Engineer: The target is a DUF3168 domain-containing protein from Listeriaceae.

Target sequence: MSPTTELLLFIEKELSVLGIPFYFSRPNEAEQMVPLIIVDETFSYDSSIKDRNMSRNTIPIHIFEKVGNRQLVEDSLYEIKRLFQRRSFVFESGTTVNMARVNTSTITDDSTTITLSHGIAEVEFNITERVKQ

Starting minibinder: SEPPVKRMRLVFNRDGTVTLTVEYDDGTVKTVTLSYEDAITYIKRIYEQYKGTLGGPVLKYKVRQVERRMQ

Co-folded model of the target and the binder:
């Protein structure tokens, strides 16, 4: 099982306690009833300072709700932060994943049919591979 | 016509380009490497197809991530 798969299964388990439907891709039209959560694709970058045996990645977690119920978004972001901040795993391969920081923000989006409160939790994690000669 | 975009991954490369991996609803995958400016243009074009849906706000977020790295 790849480190990415193990991480996504962990995220799925932790998010299940929120009681809000969550999806790992764009939900189809029948599934686009708020509140809902989208676990977005990771984004990553190489640092000119760091070697490839350490990688830095971010998983964005989006939460959407009607603007009139912004409290649900704020409470959900708080819970997501509690669930993932300062967590670590050692995978079966010996690869370590550390979730050091969760940055949260909320914006109002009126570009959709219904004006939405859009919460974003950026789950930053580092993967440390067991490099051995 | 082209199937809808299901997900899009961004990898920011050391040479100042961004690699986009786009998966469509039919399971096909397209990978392109673009300048930051061209990536923004590409994502904004896709966003126009999804205005009014939850895909739109997610794509706007991705535009902001590329813009943040241009600064």
């Amino acid at each position: 099982m790849s480190p990415t798969t193990e991480l996504l299964l962990f995220i799925e388990k932790e998010l299940s306690v929120l009681g809000i439907p969550f999806y790992f891709s764009r939900p189809n039209e029948a599934e686009q009833m708020v509140p809902l959560i989208i676990v977005d694709e990771t984004f990553s970058y190489d640092s000119s300072i760091k070697d490839r045996n350490m990688s830095r990645n971010t998983i964005p977690i989006h939460i959407f709700e009607k603007v009139g119920n912004r409290q649900l978004v704020e409470d959900s972001l708080y819970e997501i932060k509690r669930l993932f901040q300062r967590r670590s795993f050692v995978f079966e391969s010996g690869t370590t994943v550390n979730m050091a920081r969760v940055n949260t923000s909320t914006i109002t989006d009126d570009s959709t049919t219904i004006t939405l409160s859009h919460g974003i939790a950026e789950v930053e994690f580092n993967i440390t591979e067991r490099v051995k000669q | 016509s082209e199937p809808p975009v299901k997900r899009m991954r961004l990898v920011f490369n050391r040479d100042g380009t961004v690699t986009l991996t786009v998966e469509y609803d039919d399971g096909t995958v397209k990978t392109v490497t673009l300048s930051y400016e061209d990536a923004i243009t590409y994502i904004k074009r896709i966003y126009e197809q999804y205005k009014g849906t939850l895909g739109g706000p997610v794509l706007k977020y991705k535009v902001r991530q590329v813009e943040r790295r241009m600064q």

Analyst: Every structure and binding outcome here comes from prediction, not measurement.

Engineer: Is P57L, in the binder's second helix, neutral for binding?

Analyst: No, it's predicted to be beneficial. Leucine keeps proline's contacts with target F64 and D109 but loses T112, while binder L10 gains a backbone hydrogen bond to target S44. Leucine may suit the helix better. This mutant becomes the parent, the design that mutations are made on and compared with.

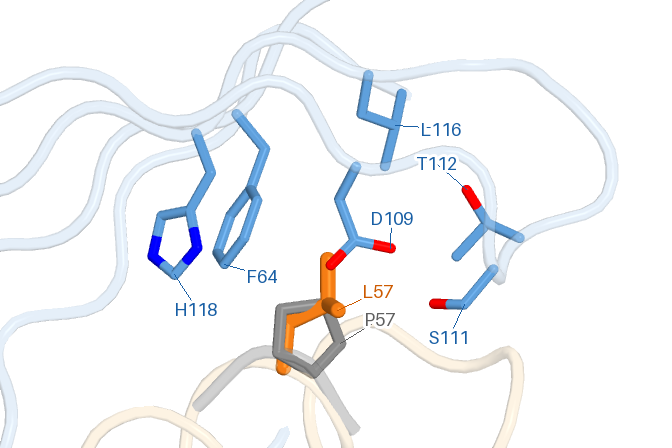
P57L near target F64, D109 and T112, with the old side chain gray, the new one orange and target residues blue. The close-ups each come from a single predicted structure, whose polar contacts are dashed; the text goes by what most predictions agree on, which may be fewer bonds.

Engineer: How does G52T, in a binder loop, affect recognition of the target?

Analyst: Predicted recognition suffers, so glycine stays. Both residues only graze target S111 and T112, and threonine also brushes T113. The contacts don't explain the loss; perhaps the loop needs glycine's flexibility.

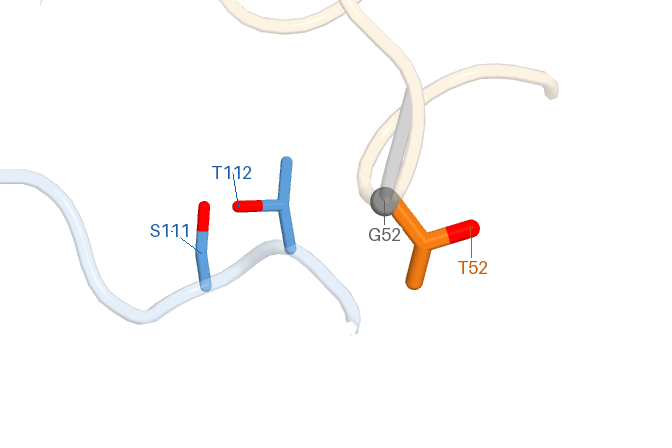
G52T beside target S111 and T112.

Engineer: Would F12T in the first strand, with K62E in the second helix, make a stronger or weaker binder?

Analyst: Far weaker, by prediction, so neither is kept. Threonine still hydrogen-bonds to target S44 but gives up phenylalanine's backbone pairing there and its packing against target F43 and Y45. K62E turns a salt bridge with target D40 into a meeting of negative charges. Either could be costly.

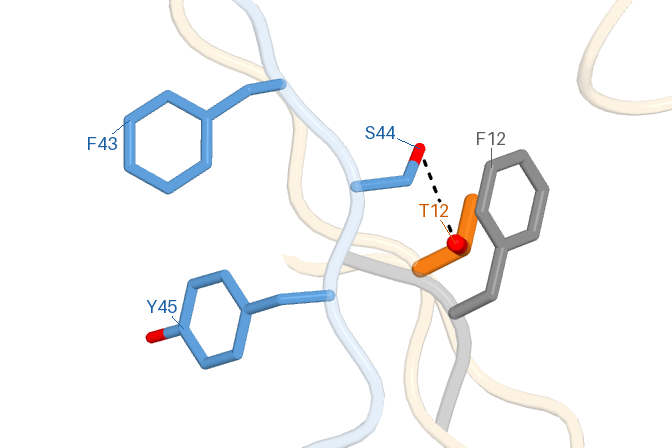
F12T beside target F43, S44 and Y45.

Engineer: Is the loop mutation D25E, together with L57M, neutral?

Analyst: Yes, about neutral in the predictions, and the parent stands. Glutamate preserves the salt bridge to target R26. Methionine keeps target F64 and D109 and also reaches L116 and H118, but binder K6 loses its backbone bond to target R26.

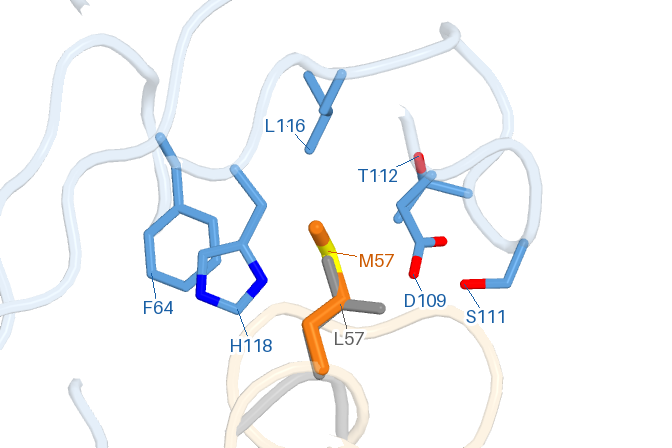
L57M among target F64, D109, L116 and H118.

Engineer: What do G55Y and Q65K, both in the second helix, do to recognition?

Analyst: Predicted recognition improves, making this the new parent. Tyrosine rests against target R26, which glycine hardly reaches. Lysine stays against target F43 and turns a hydrogen bond with target E122 into a salt bridge, although binder R68 loses its own bridge there. The credit could belong to either mutation.

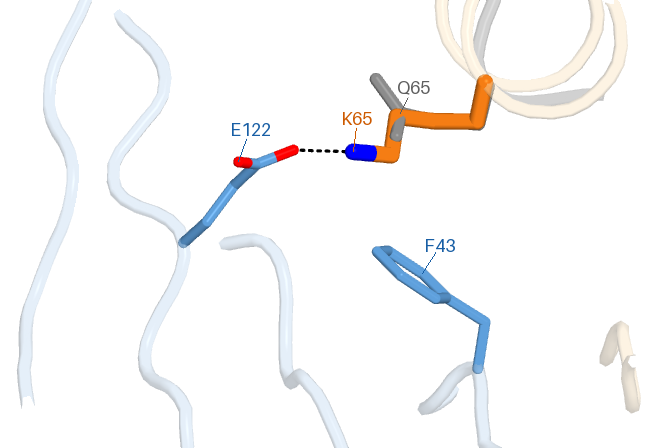
Q65K beside target F43 and E122.

Engineer: With Y55K and K60L in that helix, is the binder stronger or weaker?

Analyst: Weaker, as modelled, so both are dropped. Position 55 stops packing against target R26, and leucine cannot keep K60's salt bridge to target D109. Binder V5 and K6 also lose their backbone bonds to target R26.

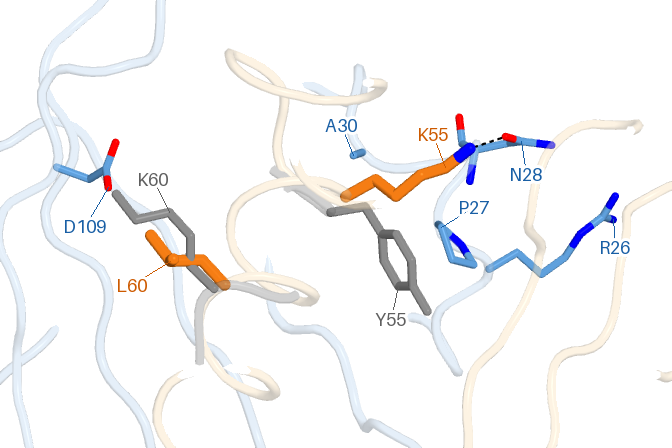
Y55K and K60L with target R26, P27, N28 and D109.

Engineer: Is K6W, in the first strand, a neutral change?

Analyst: No, it's computed to be detrimental, and lysine stays. Tryptophan retains the contact with target S25 and the backbone bond to target R26, even adding a hydrogen bond to S25. These contacts don't account for the decline.

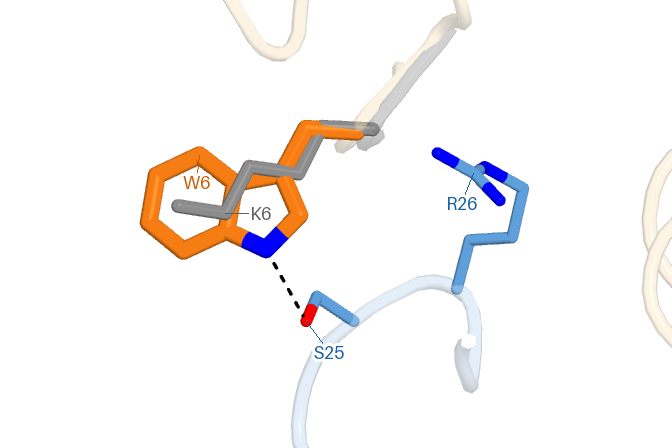
K6W beside target S25 and R26.

Engineer: Help me understand how V11T, Y36A and R69H together affect recognition.

Analyst: It's predicted to improve, and all three enter the parent. In the first strand, T11 settles against target S44; in the second helix, H69 settles against target Y45. Both replace glancing contacts. Position 36, in the first helix, has no lasting target contact either way. Closer packing may help, but no mutation is isolated.

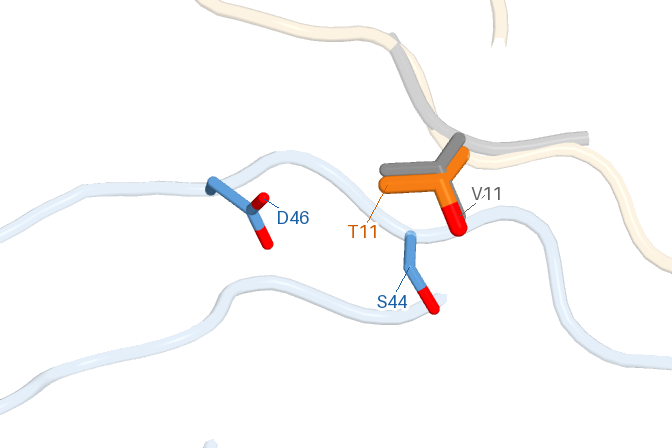
V11T beside target S44 and D46.

Engineer: Would you call the second-helix mutant Y61F stronger or weaker?

Analyst: Neither; predicted binding is comparable, and the parent keeps tyrosine. The ring still lies against target F43, H62, I120 and E122. The hydrogen bond to E122 goes, suggesting that the hydroxyl adds little.

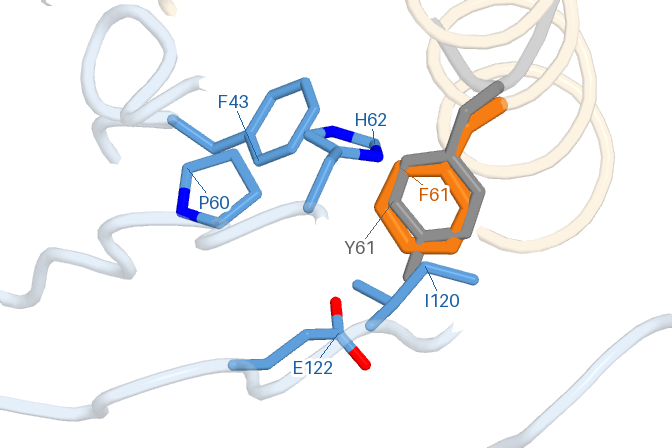
Y61F among target F43, H62, I120 and E122.

Engineer: Is F12V neutral when combined with the loop mutations P4K and T53Y?

Analyst: No, it's predicted to be highly detrimental, so the parent stands. There, P4 and T53 only skim target R26 and Q32, respectively, while F12 lies against target F43 and Y45. Losing that ring is a plausible cause, but the mutant cannot be placed reliably, so its contacts are unknown.

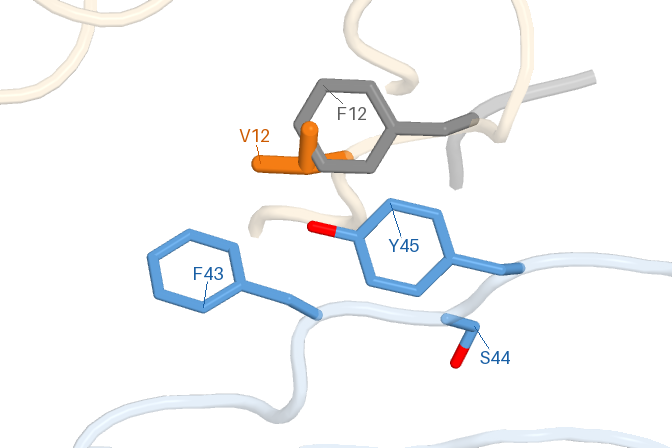
F12V laid onto the parent's pose, near target F43, S44 and Y45.

Engineer: How does recognition respond to K65L?

Analyst: It looks essentially the same in the predictions, and lysine stays. Leucine keeps the contact with target F43 but cannot form the salt bridge to target E122. Binder R68 resumes that bridge, possibly compensating.

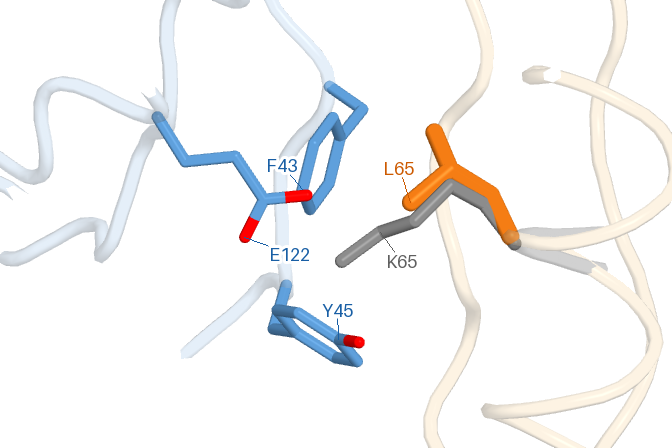
K65L near target F43, Y45 and E122.

Engineer: Do R7Y and L10T in the first strand, plus L54D in the second helix, strengthen or weaken binding?

Analyst: They're expected to weaken it, and none is kept. Position 7 loses its salt bridge to target E41, and position 10 its backbone bond to target S44. Aspartate at 54 still hydrogen-bonds to target Q32, but loses target V34 and puts a charge against the nonpolar L36 and F64, probably a poor match.

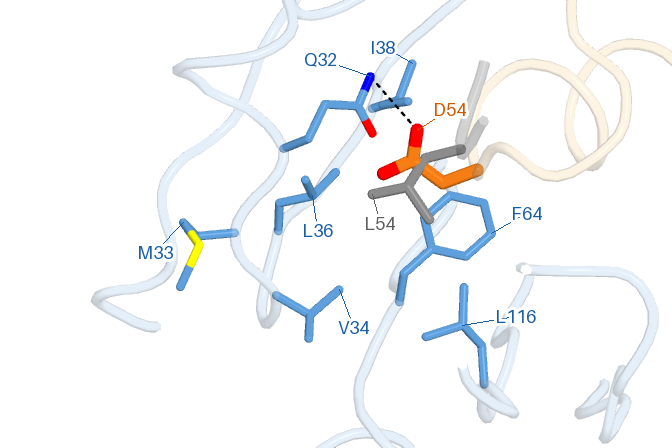
L54D among target Q32, V34, L36 and F64.

Engineer: Are R14K in a loop and R64K in the second helix neutral together?

Analyst: Yes, as computed, so the parent is unchanged. K14 makes closer contact with target D46, while position 64 still only brushes target I107. Both swaps conserve charge at the fringe of the interface.

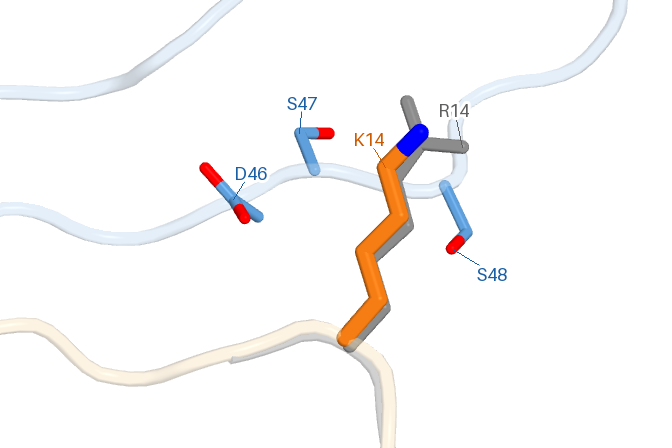
R14K beside target D46, S47 and S48.

Engineer: What is the effect of L54P on recognition?

Analyst: Predicted recognition is much the same, and leucine stays. Proline loses the contact with target V34 and the backbone bond to target Q32, yet still nestles against target Q32, L36 and F64. Nonpolar cover there may be enough.

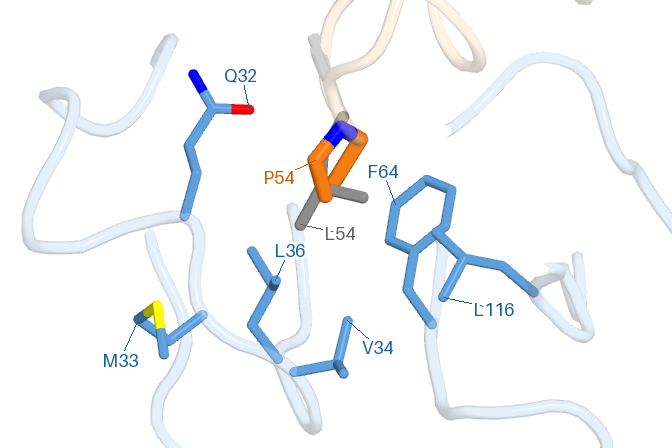
L54P among target Q32, V34, L36 and F64.

Engineer: If Y50E in the first helix joins R14K and R64K, is the result stronger or weaker?

Analyst: Neither; it's modelled as comparable, and the parent stands. Glutamate trades tyrosine's packing against target R26 for a salt bridge, while both lysines scarcely meet the target. As the lysine pair alone is also neutral, R26 seems to accept either partner.

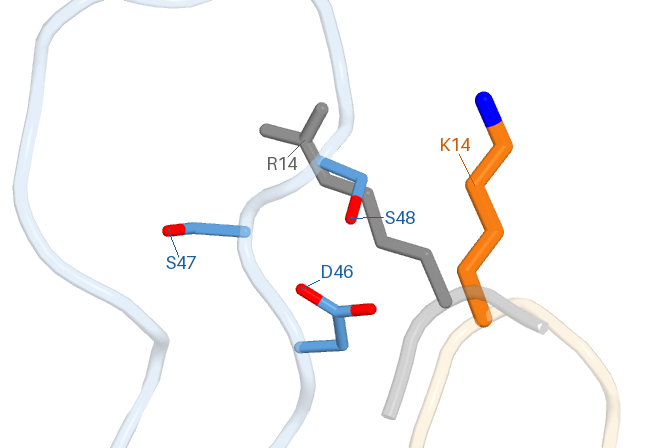
R14K in this mutant, with target D46, S47 and S48.

Engineer: Is V58E, in the second helix, neutral for binding?

Analyst: No, the prediction is unfavorable, so valine stays. Valine fits against target I38, D40, H62 and F64. Glutamate loses I38 and F64 and brings its charge close to D40, probably exchanging hydrophobic contact for repulsion.

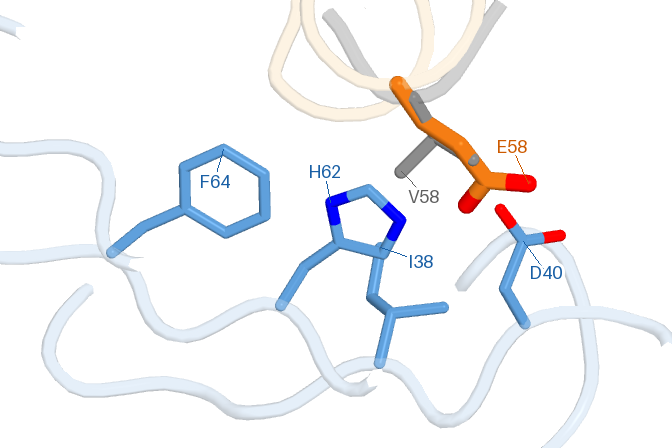
V58E among target I38, D40, H62 and F64.

Engineer: How well does a K6R mutant recognise the target?

Analyst: About as well as the parent, by prediction, so it isn't adopted. Arginine preserves the positive charge, the contact with target S25 and the backbone bond to target R26.

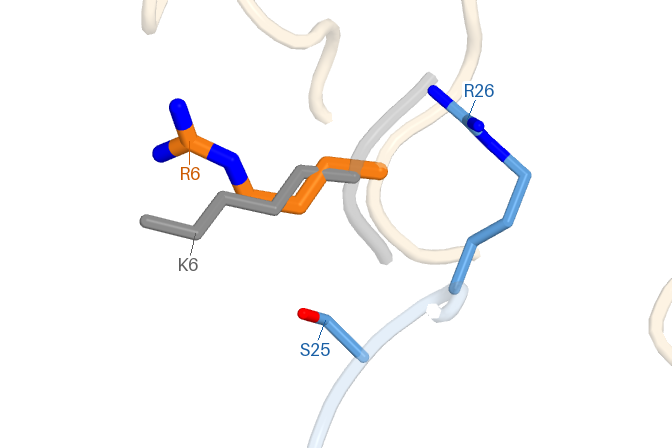
K6R beside target S25 and R26.

Engineer: Would P4K with R7P give a stronger or weaker binder?

Analyst: Much weaker, the predictions say, and both are discarded. Position 4 only grazes target R26 either way. Proline at 7 meets target S25 and R26 but forfeits the salt bridge to target E41, and binder K6 loses its backbone bond to R26. Proline may distort the strand, though P4K could contribute.

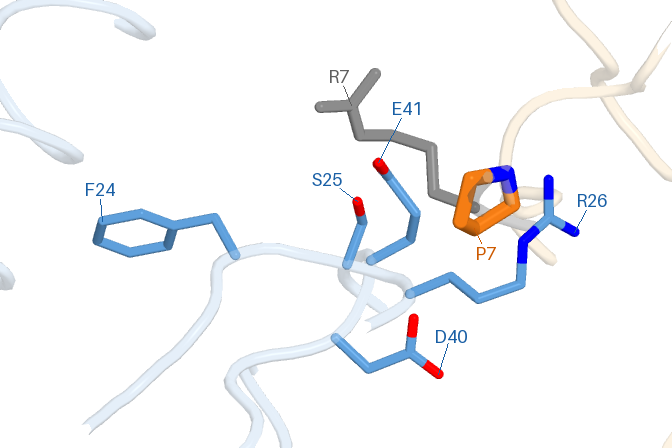
R7P near target S25, R26 and E41.

Engineer: Is the combination of L10K, F12R and L57S neutral?

Analyst: No, it's predicted to be very detrimental, and the parent stands. Position 10 shifts its backbone bond from target S44 to F43. Arginine at 12 loses both the packing against target F43 and Y45 and the backbone bond to S44. Serine at 57 keeps target F64 and hydrogen-bonds to target D109 and S111. The individual effects can't be separated.

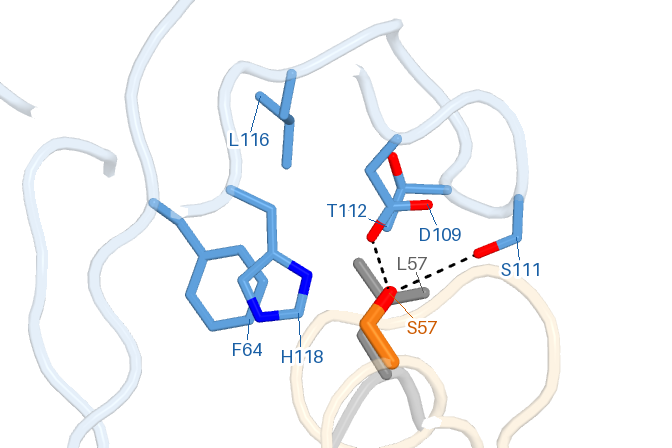
L57S near target F64, D109 and S111.

Engineer: Which design is best overall?

Analyst: The parent carrying V11T, Y36A, G55Y, P57L, Q65K and R69H. It's predicted to bind far better than the starting design, with a confidently modelled interface.

Final sequence: SEPPVKRMRLTFNRDGTVTLTVEYDDGTVKTVTLSAEDAITYIKRIYEQYKGTLYGLVLKYKVRKVERHMQ

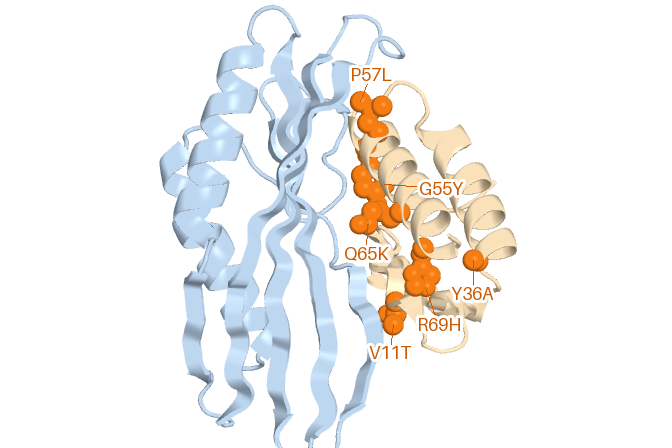
The final complex, with the target pale blue, the binder pale orange and side chains that differ from the start as orange spheres.

Engineer: What does this target want from a binder?

Analyst: The predictions favor a first strand that makes backbone bonds to target R26 and S44, with lysine or arginine at binder position 6 and phenylalanine at 12 against target F43 and Y45. Every mutant lacking F12 fares far worse, though each carries other mutations.

In the second helix, they favor nonpolar side chains at 54, 57 and 58 around target F64, and an aromatic ring at 61. Binder Y55 against target R26, T11 against target S44 and H69 against target Y45 all belong to improved combinations. Binder R7, K60 and K62 supply positive charges opposite target E41, D109 and D40, respectively, while position 65 accepts lysine or leucine.

They disfavor an acid facing target D40, threonine at binder position 52 and tryptophan at 6. On the less certain evidence of combined mutations, they also argue against proline at 7 and aspartate at 54.